Reshaping an antibody against CsbD

The target is the general stress protein CsbD from Chitinophagaceae, possibly a single domain of it. The site combines a loop near its N-terminus with two helical stretches and the loop between them.

Target sequence: MTNENVKPATAPTPFKVKGDWSIQSDKLKAKFPTLTDDDLKFETGKEAELLGKVGKRLNKNLLETTAILEKEIY

Starting antibody Fv: VH: QVQLVQSGAEVKKPGSSVKVSCKASGGTFRRYIISWVRQAPGQGLEWMGGIVRLIDLINYAQKFQGRVTITADESTSTAYMELSSLRSEDTAVYYCARADVSSKSYAMHVWGKGTTVTVSS VL: QSVLTQPPSVSAAPGQKVTISCSGSSSNIGINSVSWYQQLPGTAPKLLIYDNNKRPSGIPDRFSGSKSGTSATLGITGLQTGDEADYYCGTDLGGSGLRQVFGGGTKLTVL

A model of the two together, with the target as the first chain:
């Protein structure tokens, strides 16, 4: 496996909370029952805090946490 | 081997802004967490903020919120830190440092050599 | 004032051992990994210990780290005059790597 992942310069994929967060957070709690309402508190612009809280609760790093949320939200 | 190369020393007047660059060589820049850490003369290390381009995530220390802007250009593998409304207390060495998004501890494995910013009238 | 407390200085003779403490709380060190950084005079910090007790490649095993409860300790054995430096503990508070904090630093003098 190479250590380098080349991302096309024209296609960044920023993490953003999309859609109805109340629905998405319910889906996340159903899949990951250890998540609390406090872990899933979110305000627009506070994505780092959300990822940090969820990652800590699930014992996952930033890369893993982002992948989990993107998979379950979209 | 990964290196972080920072821009040169700056002398600034109070009230102005400074923008420091940090160019990464080697590795996959988009997966780096680039932090900015400053150190005033005779003082300790102070985390200012950080950015990760993989997911366009930025966070700032509360003390610097509103005065610091951190950006990154993936095409040149360069992170930037701009500090505005400079005061004499902002005289310090400014470091960039790198962690990885897949780290367990987010320890800063690679450090730039620092950029001295002197704010004087 | 730093949320991570270190003694301002420690000293020991060449060949001896020294420990440097880093005291925090249940909300930082208690739940997060600790790193240690060495800053030789006039240079940038260098990572000595990560993930509480692991050494990066090139760091000799006379440097060690441990964590218990809300405190962490850096141990240095076989002290050399070249170990004279400032030592900082650090940890990530937010779980994302985007909110880091450092201890106030400890100046090690080798007498």
């Amino acid at each position: 496996m190479t250590n380098e992942n080349v991302k096309p310069a024209t296609a960044p994929t920023p993490f953003k909370v999309k859609g109805d967060w109340s629905i998405q957070s319910d889906k996340l709690k159903a899949k990951f029952p250890t998540l609390t309402d406090d872990d899933l508190k979110f305000e627009t612009g506070k994505e780092a805090e959300l990822l940090g809280k969820v990652g800590k609760r699930l014992n996952k790093n930033l890369l893993e946490t982002t992948a989990i949320l993107e998979k379950e939200i979209y | 081997q990964v290196q972080l190369v920072q821009s040169g020393a700056e002398v600034k007047k109070p009230g102005s802004s400074v923008k420091v660059s940090c160019k990464a060589s080697g590795g996959t820049f988009r997966r780096y967490i680039i932090s900015w850490v400053r150190q005033a003369p005779g003082q300790g290390l102070e985390w200012m903020g950080g950015i990760v381009r993989l997911i366009d995530l930025i966070n700032y220390a509360q003390k610097f919120q509103g005065r610091v802007t951190i950006t990154a250009d993936e095409s040149t593998s360069t992170a930037y830190m701009e500090l505005s409304s400079l005061r004499s207390e902002d005289t310090a060495v400014y470091y960039c440092a790198r962690a990885d998004v897949s780290s367990k501890s987010y320890a800063m494995h690679v450090w730039g050599k620092g950029t001295t910013v002197t704010v004087s009238s | 004032q730093s949320v991570l407390t270190q003694p301002p200085s420690v000293s020991a003779a060449p060949g001896q051992k020294v420990t440097i403490s880093c005291s925090g709380s249940s909300s930082n060190i208690g739940i997060n990994s600790v790193s240690w950084y060495q800053q030789l005079p006039g240079t940038a910090p260098k990572l000595l210990i990560y993930d509480n007790n692991k050494r990066p490649s090139g760091i000799p095993d006379r440097f060690s780290g441990s964590k218990s409860g809300t405190s962490a300790t850096l141990g240095i054995t076989g002290l050399q005059t070249g170990d004279e430096a400032d030592y900082y503990c650090g940890t990530d508070l937010g779980g994302s790597g985007l909110r880091q904090v450092f201890g106030g630093g400890t100046k090690l003098t080798v007498l």

All structures and binding changes here are computed rather than measured. Numbering is sequential along each chain. Antibody residues are marked heavy or light, and unmarked residues belong to the target.

Initially, heavy I55 forms a backbone hydrogen bond with F15, heavy V101 does likewise with L62 and L63, and light N32 hydrogen-bonds to K56. Each mutant is built on and compared with the working design, the best so far.

1. True or false: heavy R31D with heavy S102K boosts affinity? True, predicted affinity rises. Heavy K102 keeps serine's backbone hydrogen bond to N61 and adds packing against L63, while heavy position 31 gives up a faint L63 contact. Heavy K104 also settles against N61. The extra packing may explain the gain, and both substitutions are kept.

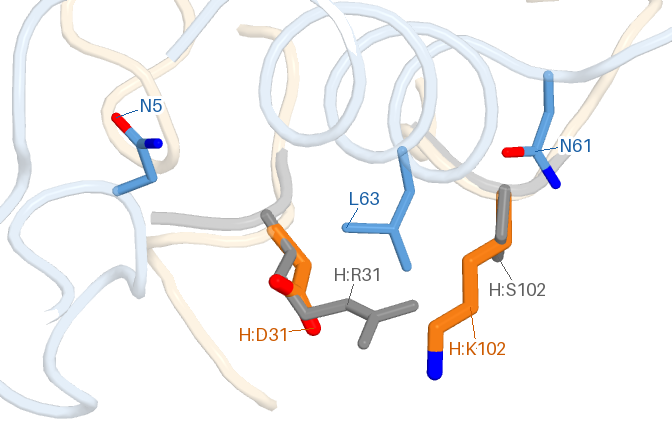
Heavy S102K and R31D near target N61 and L63, with old side chains gray, new ones orange and target residues blue. Here and below, any dashes link polar atoms that lie close in one sampled model; a bond that most other predictions lack is treated as absent in the text.

2. Do heavy V52M and light L98M make the binder less effective? Yes, far less, by prediction. The original residues only graze L62 and A48, respectively. The mutant has no reliable modelled placement, so contacts cannot explain the drop. The working design stands.

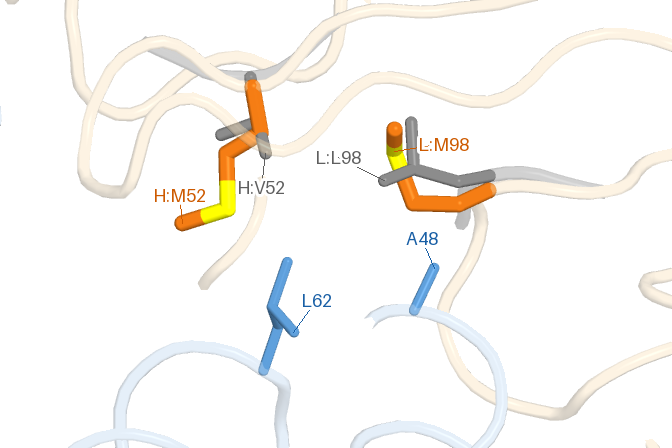
Heavy V52M and light L98M overlaid on the earlier pose, near target A48 and L62.

3. Do heavy S103D and light S96N give a stronger binder or a weaker one? A stronger one is predicted. Light S96 merely brushes the target, whereas asparagine's longer amide side chain hydrogen-bonds to the A48 backbone. Heavy position 103 stays marginal, but heavy K104 gains N59 and the light L93 backbone bonds to K56. Both substitutions carry forward.

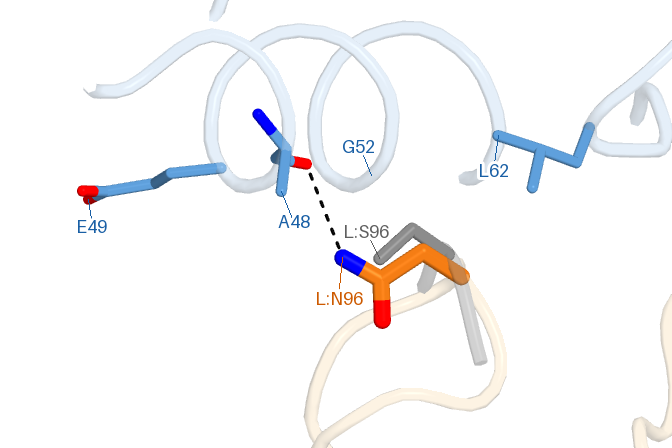
Light S96N beside target A48, E49, G52 and L62.

4. What do heavy V52L and D103G do to the interaction? They loosen it in the model. The larger leucine reaches L62, but heavy I55 loses its packing on F15 and L62, and heavy V101 its backbone bond to L62. Heavy position 103 still just skims N61. The added bulk may displace useful neighbours, and the pair is dropped.

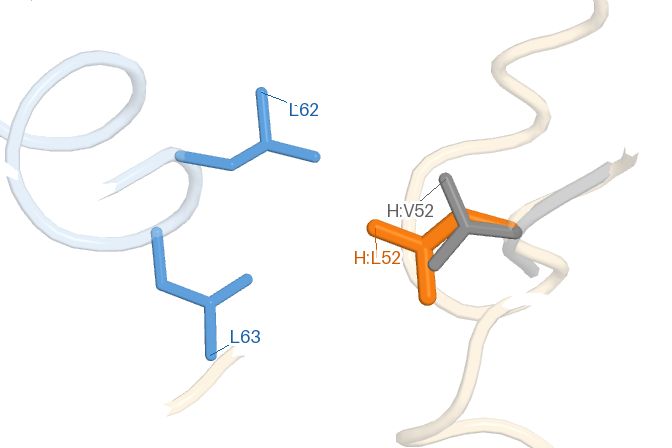
Heavy V52L near target L62 and L63, with the old binder overlaid on the new pose.

5. Is the mutant with heavy K102S, heavy K104H and light G95Y worse at binding? Yes, it is predicted to be much worse. Serine gives up L63, and histidine keeps only N61 where the long lysine spans N59, K60 and N61. The tyrosine finds little to touch. The pose also shifts, breaking heavy I55's bond to F15. None is kept.

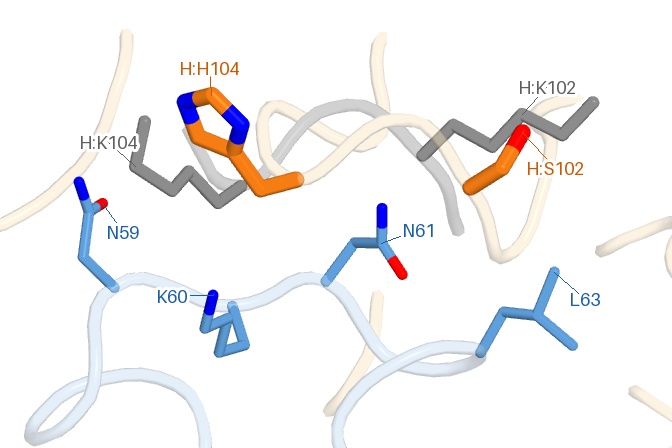
Heavy K104H and K102S along target N59, K60, N61 and L63.

6. What do heavy Y106S and light N96D do to affinity? They sharply lower the predicted affinity. Heavy Y106 lies against L62 and hydrogen-bonds to its backbone, while serine makes no lasting contact. Light D96 loses the A48 bond, plausibly because aspartate lacks asparagine's hydrogen-bond donor. Both are discarded.

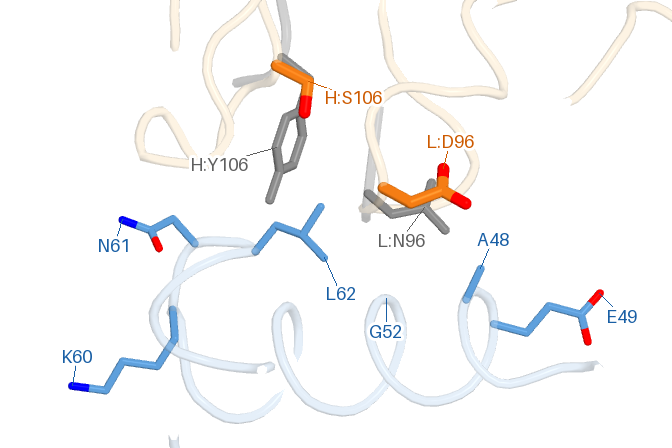
Light N96D and heavy Y106S near target A48, G52, N61 and L62.

7. True or false: heavy K102S and K104H with light I31G boost affinity? False, computed affinity falls. The heavy substitutions again surrender packing on L63, N59 and K60, while light position 31 grazes K56 either way. The repeated decline suggests that at least one lysine matters, and the working design is unchanged.

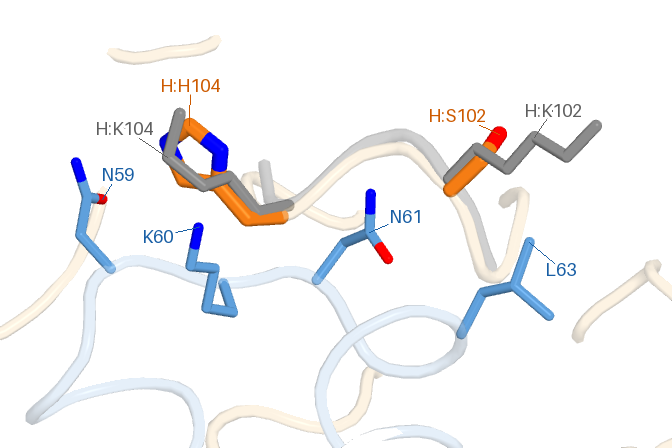
Heavy K104H and K102S beside target N59, K60, N61 and L63.

8. Do heavy R53K and light N96Q make the binder less effective? Yes, according to the prediction. Glutamine trades the A48 bond for hydrogen bonds to T65 and the backbones of L51 and L62. Meanwhile, lysine retains little of arginine's contact with P12, and heavy K104 loses N59. These mixed changes leave the cause unclear, and neither substitution stays.

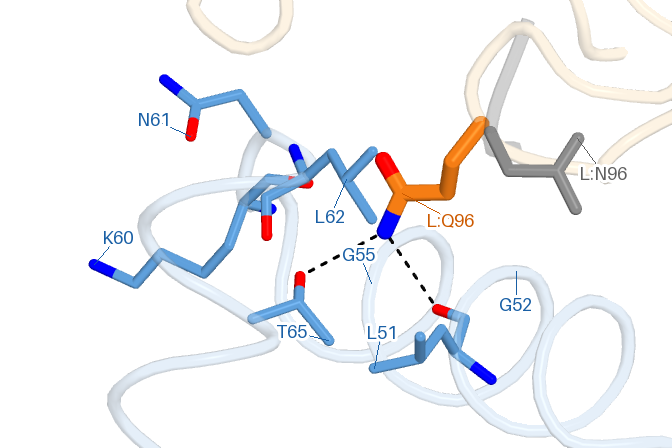
Light N96Q among target L51, G52, L62 and T65.

9. Is the mutant with heavy I55F and light G94Y stronger or weaker? Weaker, as modelled. Phenylalanine preserves the F15 backbone bond and T66 contact, but swaps packing on F15 and L62 for L63. Tyrosine adds contacts with A48 and E49. One or both rigid rings may fit awkwardly, and the pair is set aside.

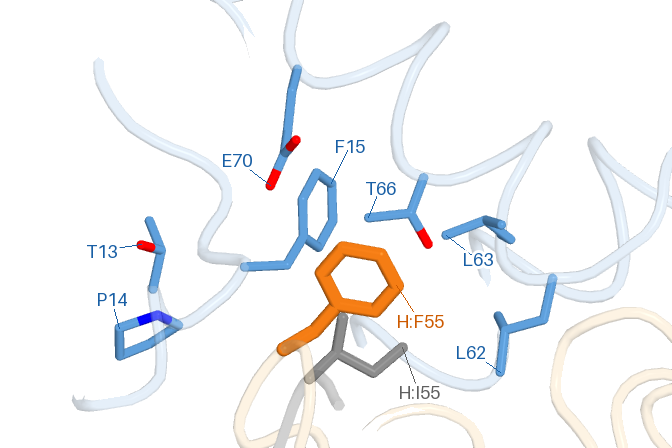
Heavy I55F near target F15, L62, L63 and T66.

10. How do heavy K104F and light L93W affect the interaction? They are expected to loosen it greatly. Phenylalanine holds N59 and K60 but loses N61, while tryptophan lacks both leucine's backbone bond to K56 and any steady contact. Either loss could be responsible, and the working design stands.

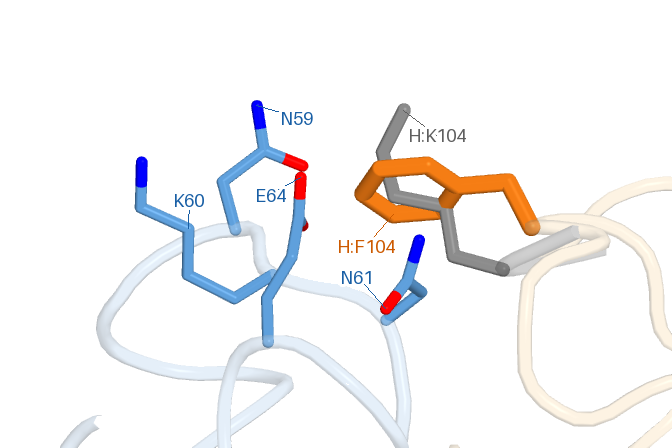
Heavy K104F beside target N59, K60, N61 and E64.

11. Is the mutant with heavy V52W and light I31W worse at binding? Yes, far worse in the prediction. The original residues lightly touch L62 and K56, respectively, and the mutant cannot be placed with confidence. Crowding by the large rings is possible, though no contacts confirm it. Both are dropped.

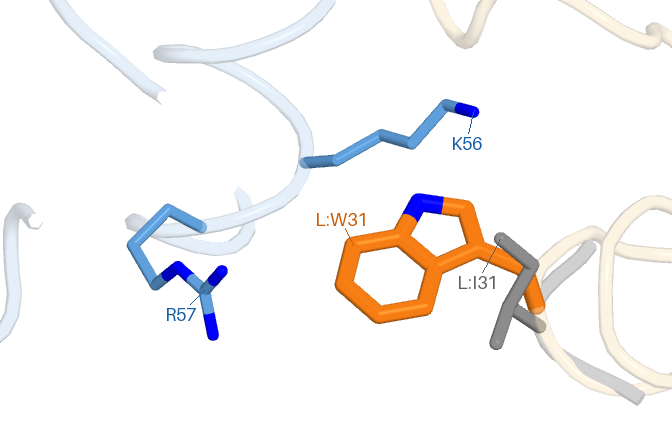
Light I31W overlaid on the earlier pose, near target K56 and R57.

12. What happens to affinity with heavy I55L and L57N? Predicted affinity goes up. Heavy L55 gives up T66 and the F15 backbone bond, but still rests against F15 and L62 and now reaches A48 and L51. Heavy N57 keeps the A48 contact and adds hydrogen bonds to the E47 and A48 backbones. Leucine's different branching may suit this hydrophobic patch. Both join the working design.

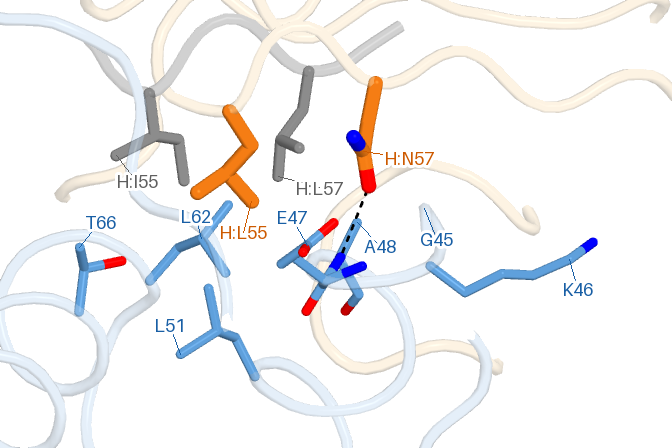
Heavy I55L and L57N near target E47, A48, L51, L62 and T66.

13. Do heavy V101L and K102E make the binder less effective? Yes, modelled binding is far weaker. The original pair hydrogen-bonds through its backbone to N61, L62 and L63. Extra bulk or reversed charge might upset that close fit, but there is no trustworthy pose to check. Neither is retained.

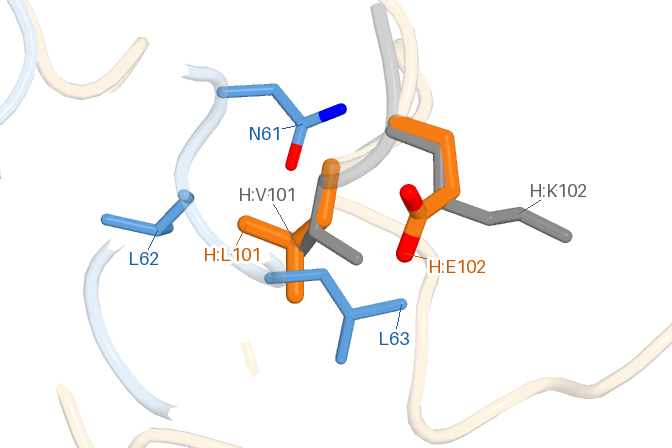
Heavy V101L and K102E overlaid on the earlier pose, beside target N61, L62 and L63.

14. Do heavy V101S, light I31G and light L98A give a stronger binder or a weaker one? A stronger one, by prediction. Serine preserves valine's backbone bonds to L62 and L63, glycine still grazes K56, and alanine loses a faint A48 contact. Hydrogen bonds from heavy N57 and light L93 disappear, so the contacts do not explain the gain. All three smaller residues carry forward.

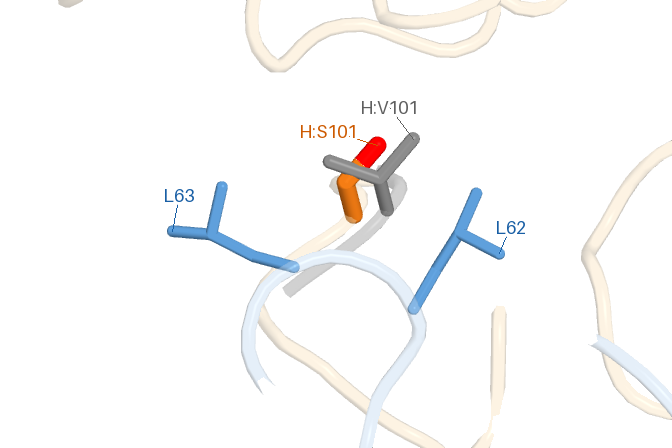
Heavy V101S against target L62 and L63.

15. What do heavy D103S and K104E do to the interaction? They loosen the computed interaction severely, leaving no dependable pose. Heavy D103 hardly meets N61, whereas heavy K104 lies along N59 to N61. Earlier designs accommodate heavy S103, so the charge reversal is the likelier cause. Both are rejected.

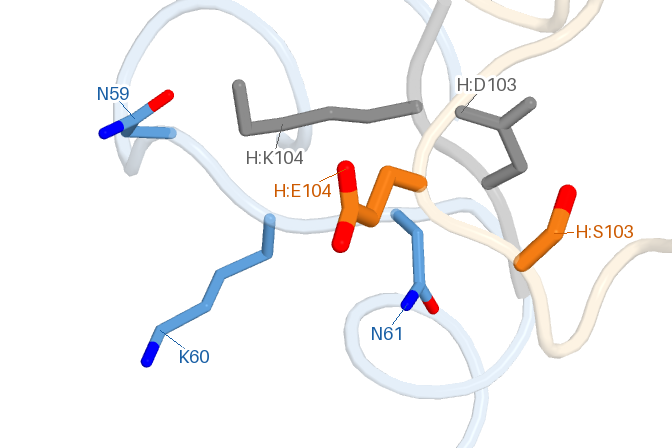
Heavy K104E and D103S overlaid on the earlier pose, near target N59, K60 and N61.

16. Is the mutant with heavy S101E and light G95Y worse at binding? Yes, predicted binding is much worse. Glutamate touches L63 but loses serine's backbone bonds to L62 and L63. Tyrosine packs against E49, G52 and K53, where glycine offers little, yet this apparently cannot compensate. The working design stays.

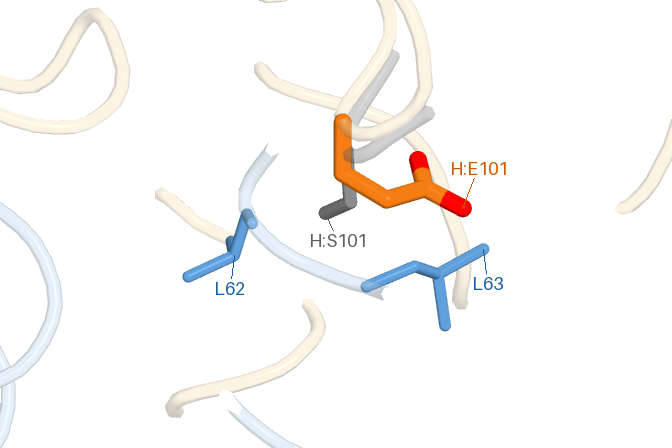
Heavy S101E beside target L62 and L63.

The best design overall is mutant 14, predicted to bind far better than the start. It carries heavy R31D, I55L, L57N, V101S, S102K and S103D, plus light I31G, S96N and L98A.

Final sequence: VH: QVQLVQSGAEVKKPGSSVKVSCKASGGTFRDYIISWVRQAPGQGLEWMGGIVRLLDNINYAQKFQGRVTITADESTSTAYMELSSLRSEDTAVYYCARADSKDKSYAMHVWGKGTTVTVSS VL: QSVLTQPPSVSAAPGQKVTISCSGSSSNIGGNSVSWYQQLPGTAPKLLIYDNNKRPSGIPDRFSGSKSGTSATLGITGLQTGDEADYYCGTDLGGNGARQVFGGGTKLTVL

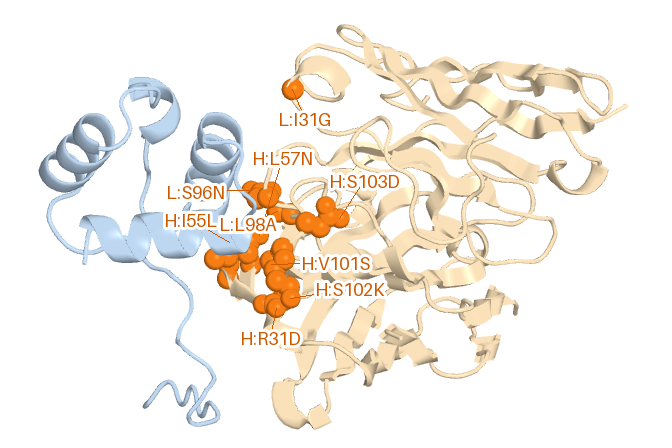
The final complex, with the target pale blue, the binder pale orange and side chains that differ from the start as orange spheres.

So what does CsbD want from a binder? Every mutant combines substitutions, so single-position preferences are inferences. The predictions favor a close fit along target N59 to L63: a compact residue at heavy 101 that preserves the backbone bonds, long lysines at heavy 102 and 104, and tyrosine at heavy 106 to both pack and hydrogen-bond at L62. Alongside, they favor leucines at heavy 54 and 55 over A48, L51, L62 and L63, with light N96 bonding to the A48 backbone and the unvaried light N32 to K56.

They disfavor enlarging heavy 52 or 101, making heavy 101, 102 or 104 acidic, and placing aromatic rings at heavy 55 or 104 or at light 31 and 93 to 95. Extra contacts elsewhere do not appear to make up for disturbing the fit around N61 and L62.